# Changes to a minibinder against an HK97 gp10 family phage protein

The target was an HK97 gp10 family phage protein from Actinomycetota.

Target sequence: MERAAVDIDLLAASLRADSSDAGTFVEGLARKLEDLLPGRVKVQRSRSGMFGPKVVRKIAVEAGGQRLELQRTEGNAVETKLARVSGGIVLKSEPVTTDVWLSTLGQVLQAEAERSEQIRQALERLLLN

Starting binder sequence: SLLELRLAIAVVRAEARRRAENGGRGWLTREDVDRIYRNLRRRYPRYGAIIDFAFSAIRRIMQ

Folding the sequences together gives this model.
């Protein structure tokens, strides 16, 4: 238990140390999700300033009556939310920790791998290579 | 990146739980899980303790 708590704290500290690189994380995640879940991922991009390139601002993944949202906020932070959706209507939306968000995303990816040989093969490449 | 590592762990954990609920059936075998563990340890040497902790829990689920 103590080692588990220390390992979790180390993981959290590592995320804070990487916060200055949130854009790189978000860009890489968007590309991976678009590959893994075509047609279920919406990515919003906008320019960074007047002359900047388009960068990812928000990622939304739709699965099983849930919408998993990750959004860049001011500075170099992200907000992660889970929304329950029925018939295109948001019934409940709440902020969650990134740990909860990633765990939920993992469940979505696992479930999709059960339904799709193409997604399963893509996940195997990610996991085994 | 740490985010990629966390996602990989989350996927494997989710599959392990699904196998436990499905009588040990799933698309990742115990051998696959061992290979993934070795790959992650190789790719993310700075995070070995986190990987060890996560996979000890995953293996317990699969037993």
């Amino acid at each position: 238990m103590e080692r588990a708590a220390v390992d979790i704290d180390l993981l959290a500290a590592s995320l804070r140390a990487d916060s200055s690189d949130a854009g790189t994380f978000v860009e890489g995640l968007a590309r991976k999700l678009e590959d893994l879940l075509p047609g279920r991922v919406k990515v919003q991009r906008s320019r960074s300033g007047m002359f900047g390139p388009k960068v990812v601002r928000k990622i939304a993944v739709e699965a099983g009556g849930q919408r998993l949202e990750l959004q860049r906020t001011e500075g170099n932070a992200v907000e992660t939310k889970l929304a329950r959706v029925s018939g295109g209507i948001v019934l409940k939306s709440e902020p969650v920790t990134t740990d909860v968000w990633l765990s939920t995303l993992g469940q979505v990816l696992q479930a999709e791998a059960e339904r799709s040989e193409q997604i399963r093969q893509a996940l195997e490449r990610l996991l085994l290579n | 990146s740490l985010l990629e590592l966390r996602l990989a762990i989350a996927v494997v954990r989710a599959e392990a739980r699904r196998r436990a609920e499905n009588g040990g059936r799933g698309w990742l075998t115990r051998e696959d899980v061992d290979r993934i563990y070795r790959n992650l340890r190789r790719r993310y040497p700075r995070y070995g303790a986190i990987i060890d902790f996560a996979f000890s829990a995953i293996r317990r689920i699969m037993q």

Every structure and every effect on binding described here was computed, not measured.

1. For the R6G variant, predicted affinity declined from that of the starting design, which remained the template (the best design so far). Arg6, in the binder's first helix, had rested against target Leu11, Leu15 and Leu102 and formed a salt bridge with Asp99. The variant could not be placed reliably on the target. Glycine both removes the side chain and tends to loosen a helix, so the lost salt bridge need not have been the cause.

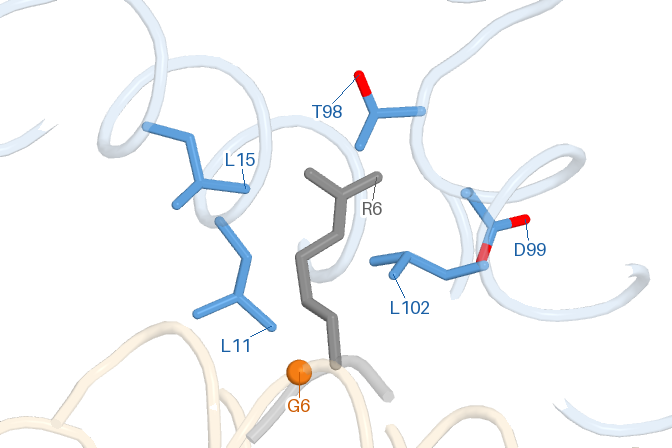
R6G near target Leu11, Leu15, Asp99 and Leu102, with the old side chain gray, the new residue orange and the target's residues blue. Dashes in these pictures mark polar contacts in a single prediction; a bond that most other predictions lack is treated as absent in the text.

2. L7F/F53H was predicted to make the binder less potent than the template. Binder Leu7, in the first helix, had nestled against target Leu105 and Leu109, while binder Phe53, in the third, had touched target Ala4 and Asp7. No dependable model of the complex emerged. Either extra bulk at position 7 or a more polar ring at position 53 could have been responsible.

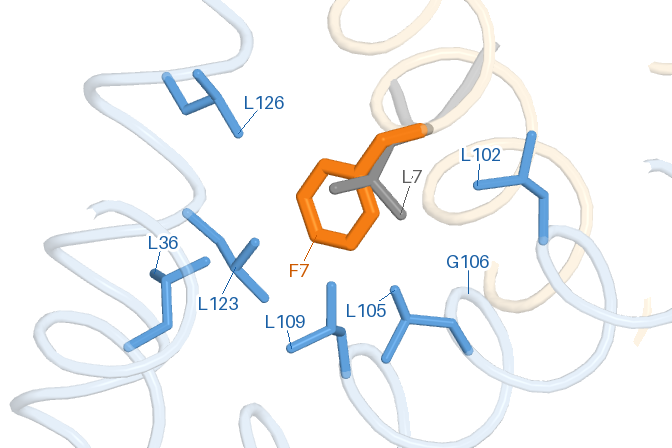
L7F, overlaid on the template's pose, near target Leu102, Leu105, Leu109 and Leu126.

3. Versus the template, L2V/E15Q bound about equally well in the prediction and was not kept. In the first helix, Leu2 had contacted target Leu11, Ser14 and Leu15, whereas the shorter valine met Leu15 and Asp18. Binder Gln15 preserved the hydrogen bond that glutamate had made to target Gln110, suggesting that this contact did not need a charge.

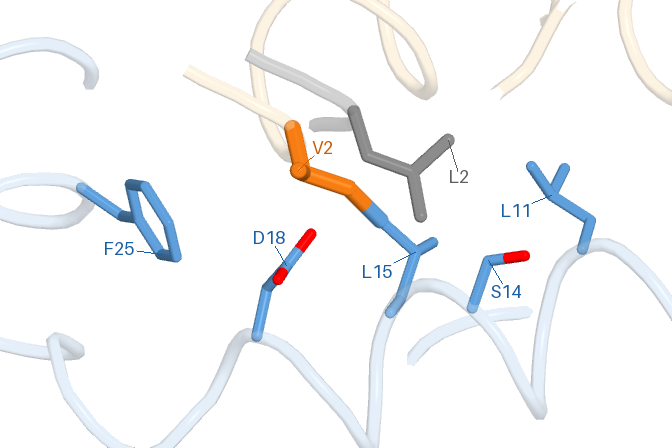
L2V beside target Leu11, Ser14, Leu15 and Asp18.

4. Given N39F/R43L/F53M, binding was expected to diminish, and the template stood. In the binder's second helix, Asn39 had hydrogen-bonded to the backbone of target Leu128, and Arg43 had leaned on target Asn129. The variant's placement was uncertain. Nonpolar side chains may have suited the polar groups at the target's C-terminus poorly, although the simultaneous loss of binder Phe53 clouded that reading.

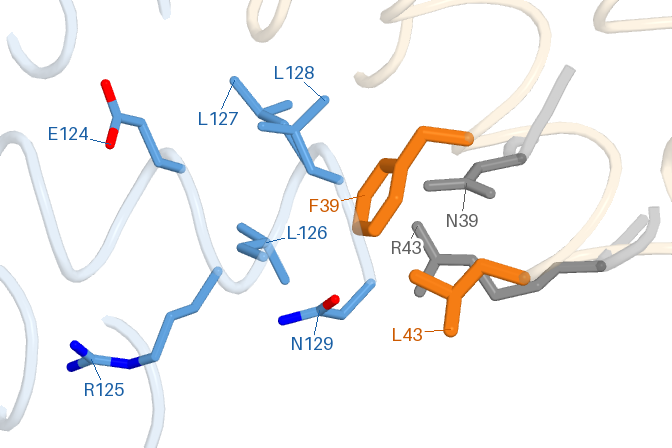
N39F/R43L, overlaid on the template's pose, near target Leu127, Leu128 and Asn129.

5. The A10R/R17M/R43Q variant's modelled engagement with the target faded, and it was dropped. Binder Ala10 had only grazed target Leu102, Ser103 and Gly106, and binder Arg17 had brushed target Gln107. Arginine may have been too large for position 10, but shortening binder Arg43, next to target Asn129, could also have mattered. No trustworthy structure was available to settle the question.

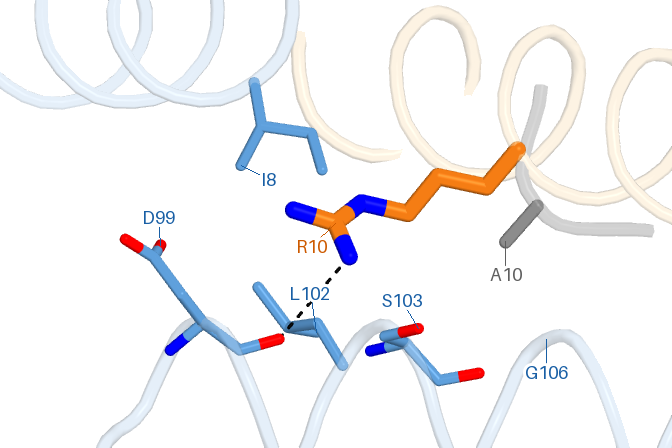
A10R facing target Leu102, Ser103 and Gly106.

6. The W27Y variant was classified computationally as affinity-reducing and was set aside. Trp27, in a binder loop, had spread across target Ala113, Arg120, Leu123 and Glu124. Tyrosine's contacts could not be established, but its smaller ring plausibly covered less of this patch, where even the charged residues offered hydrocarbon stems to lie against.

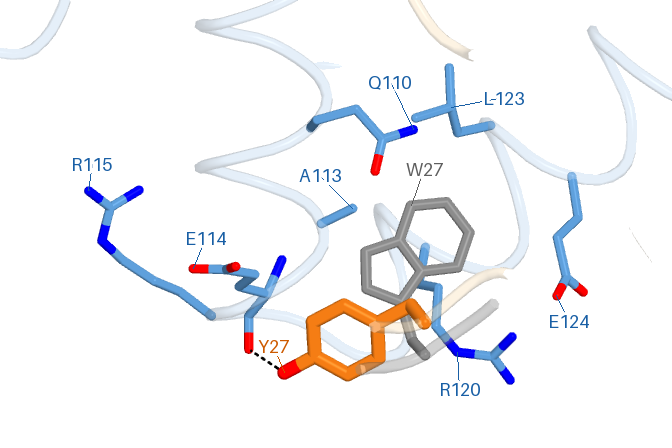
W27Y among target Ala113, Arg120, Leu123 and Glu124.

7. For the R6E/R18Q variant, computed affinity fell, leaving the template in place. Binder Arg6 and Arg18 had formed salt bridges with target Asp99 and Glu114, respectively, and Arg18 had also lain against target Gln110. The new arrangement was unresolved. Placing an acid near Asp99 or removing the charged partner of Glu114 might each have been costly.

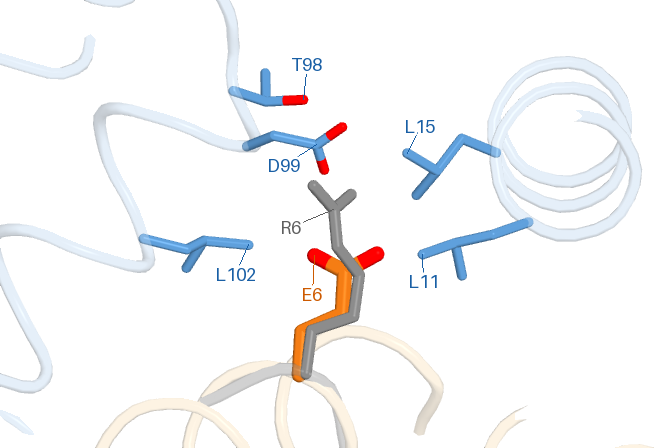
R6E, overlaid on the template's pose, near target Leu11, Asp99 and Leu102.

8. L7P/A10R rendered the binder less potent than the template in the calculation, with no convincing bound position. Proline lacks the backbone hydrogen that a helix relies on, so it may have distorted the first helix where Leu7 had met target Leu105 and Leu109. Arginine at position 10 again came with another change, leaving its own effect unknown.

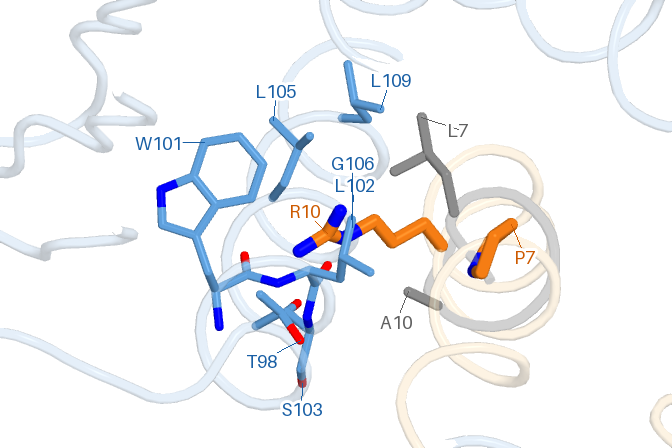
L7P/A10R, overlaid on the template's pose, near target Leu102, Leu105, Gly106 and Leu109.

9. Versus the template, A10M was predicted to bind worse and was discarded. This variant isolated binder position 10. Although methionine could not be positioned with confidence, the result suggested that alanine's light touch on target Leu102, Ser103 and Gly106 reflected closely spaced helices with little room to fill.

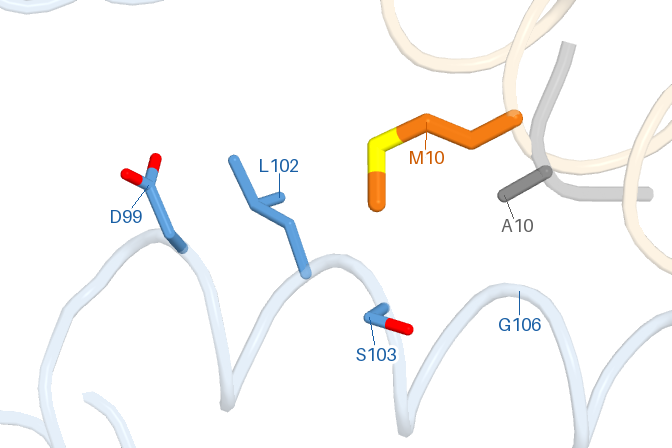
A10M opposite target Asp99, Leu102, Ser103 and Gly106.

10. Given L3Y/D32K, binding was expected to improve greatly, and this variant became the template. Binder Leu3 had contacted target Phe25 and Leu29, whereas tyrosine kept Phe25 and reached Asp18, Thr98 and Leu102. In the second helix, Asp32 had scarcely met target Leu128, but lysine formed a salt bridge with target Glu124, despite the nearby positive charge of target Arg120. A hydroxyl-bearing ring plausibly suited the partly polar patch, and the charge reversal supplied a complementary pair, but neither change could be credited alone.

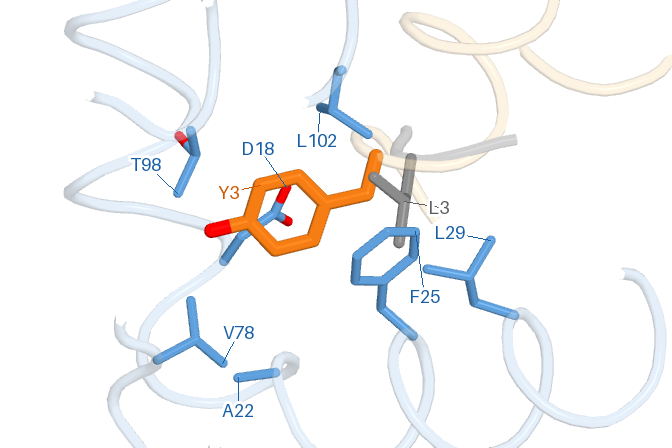
L3Y among target Asp18, Phe25, Leu29, Thr98 and Leu102.

11. The L7F variant's predicted engagement faded sharply relative to the new template, and it was not retained. Phenylalanine kept leucine's contacts with target Leu105 and Leu109 and added Leu29, Leu102 and Leu126. However, binder Val11 lost target Gly106 and Leu109, and binder Ala14 lost target Gln110. The ring may have levered the first helix out of position, gaining local contacts at its neighbours' expense.

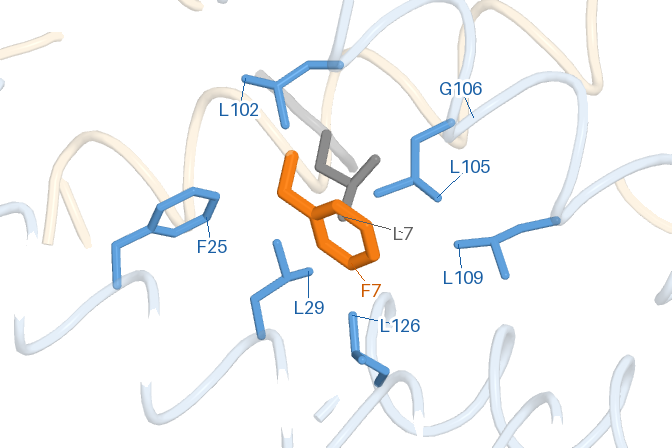
L7F surrounded by target Leu29, Leu102, Leu105, Leu109 and Leu126.

12. The A8L variant was classed as affinity-enhancing in the prediction and became the template. Ala8, in the first helix, had hardly reached target Leu127, whereas leucine settled against it. Binder Asn39 and Arg43 also gained hydrogen bonds to the backbone of target Leu128 and Leu126, respectively. The larger side chain probably filled a hydrophobic gap and steadied the target's C-terminal end.

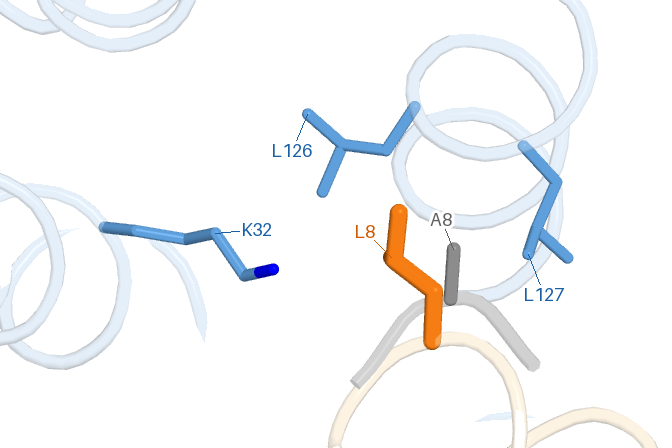
A8L beside target Lys32, Leu126 and Leu127.

13. For the R43E variant, modelled affinity dropped steeply, so arginine stayed. Binder Arg43 had donated a hydrogen bond to the backbone of target Leu126 and rested on Asn129. The variant yielded no reliable complex. Glutamate cannot ordinarily donate such a bond, and it may also have been repelled by the target's terminal carboxylate.

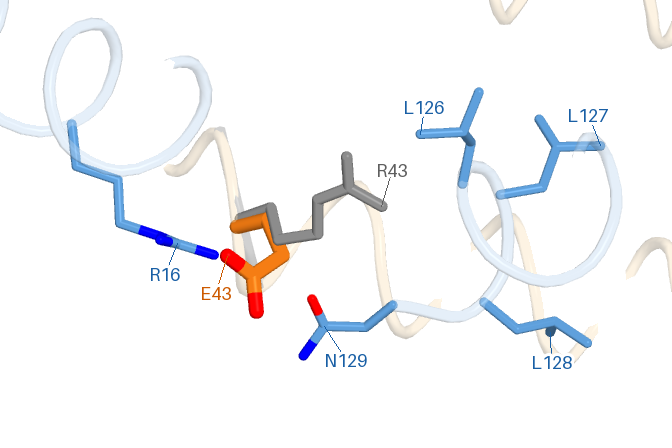
R43E, overlaid on the template's pose, near target Leu126 and Asn129.

14. L2I/R6A/F53A was predicted to make the binder more potent than the template, and all three changes were carried forward. Binder Leu2 and Phe53 had by then lacked stable target contacts. Ile2 engaged target Leu11, Ser14, Leu15 and Asp18, while Ala53 only skimmed target Asp7. Binder Ala6 touched target Leu11, giving up arginine's contacts with Thr98, Asp99 and Leu102, so the Asp99 salt bridge was dispensable in this setting. Binder Tyr3 and Ile50 also gained target Leu15 and Leu10, respectively. A closer hydrophobic fit may explain the gain, though no single change was isolated.

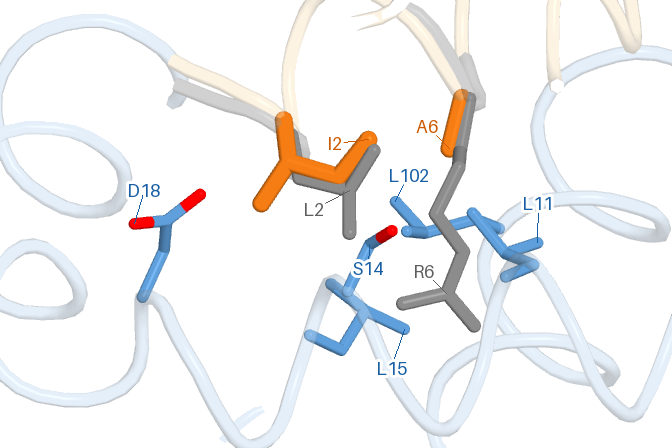
L2I/R6A, with the old binder overlaid on the new pose, near target Leu11, Ser14, Leu15 and Asp18.

15. Versus the template, Y3F/K32R/I36E bound far worse in the calculation and was rejected. Binder Tyr3 had contacted target Leu15, Ala22, Phe25 and Thr98, binder Lys32 had paired with target Glu124, and binder Ile36 had covered target Leu127 and Leu128. The variant's geometry was uncertain. Putting a charge against those leucines seemed the likeliest cause, but the lost hydroxyl or the bulkier cation could have contributed.

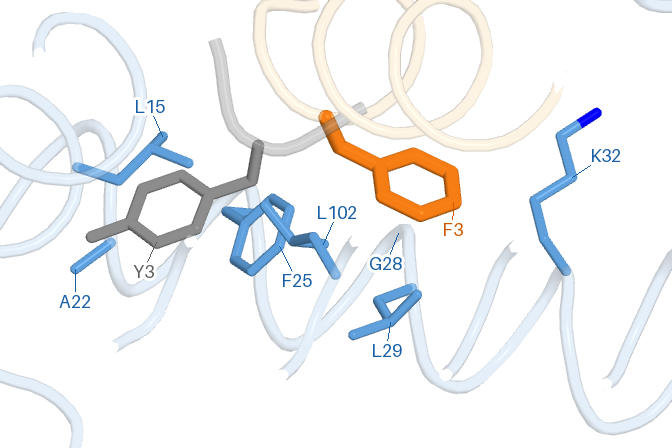
Y3F near target Leu15, Ala22, Phe25 and Leu102.

16. Given L7F/G48P, diminished binding was expected, and the template was unchanged. Phenylalanine again reached beyond target Leu105 and Leu109, touching Phe25, Leu29, Leu102 and Leu126, and binder Val11 again lost target Gly106 and Leu109. Position 48, in the binder's third helix, made no lasting target contact before or after. The recurring pattern pointed to crowding at position 7, without excluding an effect of proline on the fold.

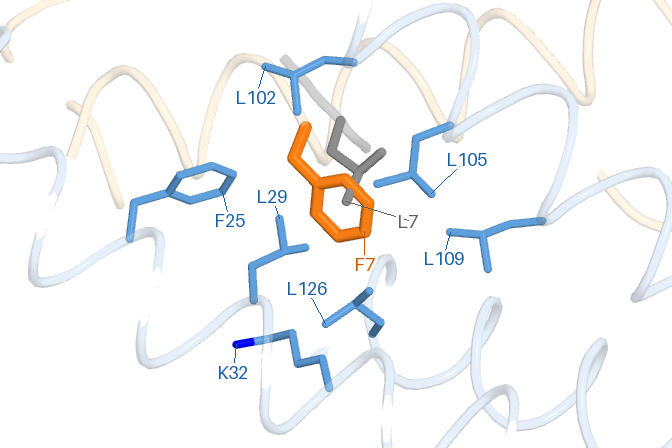
L7F among target Phe25, Leu29, Leu105, Leu109 and Leu126.

The best design overall was variant 14, carrying L2I/L3Y/R6A/A8L/D32K/F53A. It was predicted to bind far better than the starting design, and its interface was modelled with confidence.

Final binder sequence: SIYELALLIAVVRAEARRRAENGGRGWLTREKVDRIYRNLRRRYPRYGAIIDAAFSAIRRIMQ

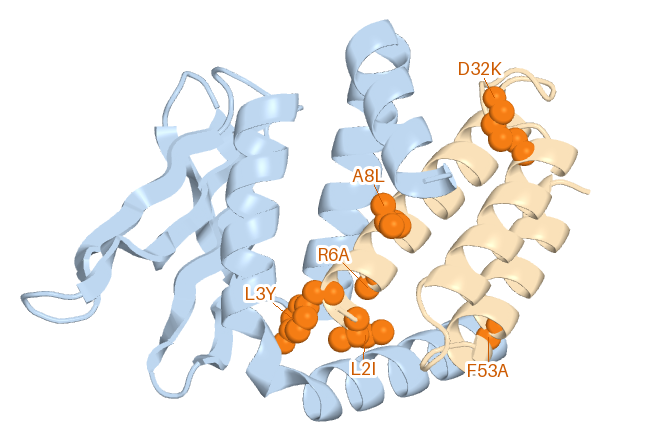
The whole final complex, with the target pale blue, the binder pale orange and the side chains that differ from the start as orange spheres.

The predictions favored a largely hydrophobic face on the binder's first helix, with each side chain sized to its site. Ile2 and Ala6 lay by target Leu11, Tyr3 by target Phe25 and Thr98, Leu7 and Val11 by target Leu109, and Leu8 by target Leu127, while position 10 stayed small. Elsewhere, they favored a broad aromatic ring at binder position 27 and retained a nonpolar Ile36 against target Leu127 and Leu128. Around this core, the preferred design offered positive charges at positions 18 and 32 to target Glu114 and Glu124, and hydrogen-bonding side chains at 39 and 43 to the target's C-terminal backbone. Single changes argued against phenylalanine at 7, methionine at 10, tyrosine at 27, glutamate at 43 and glycine at 6. Combined changes argued more tentatively against proline in the first helix and an acid at position 6 or 36.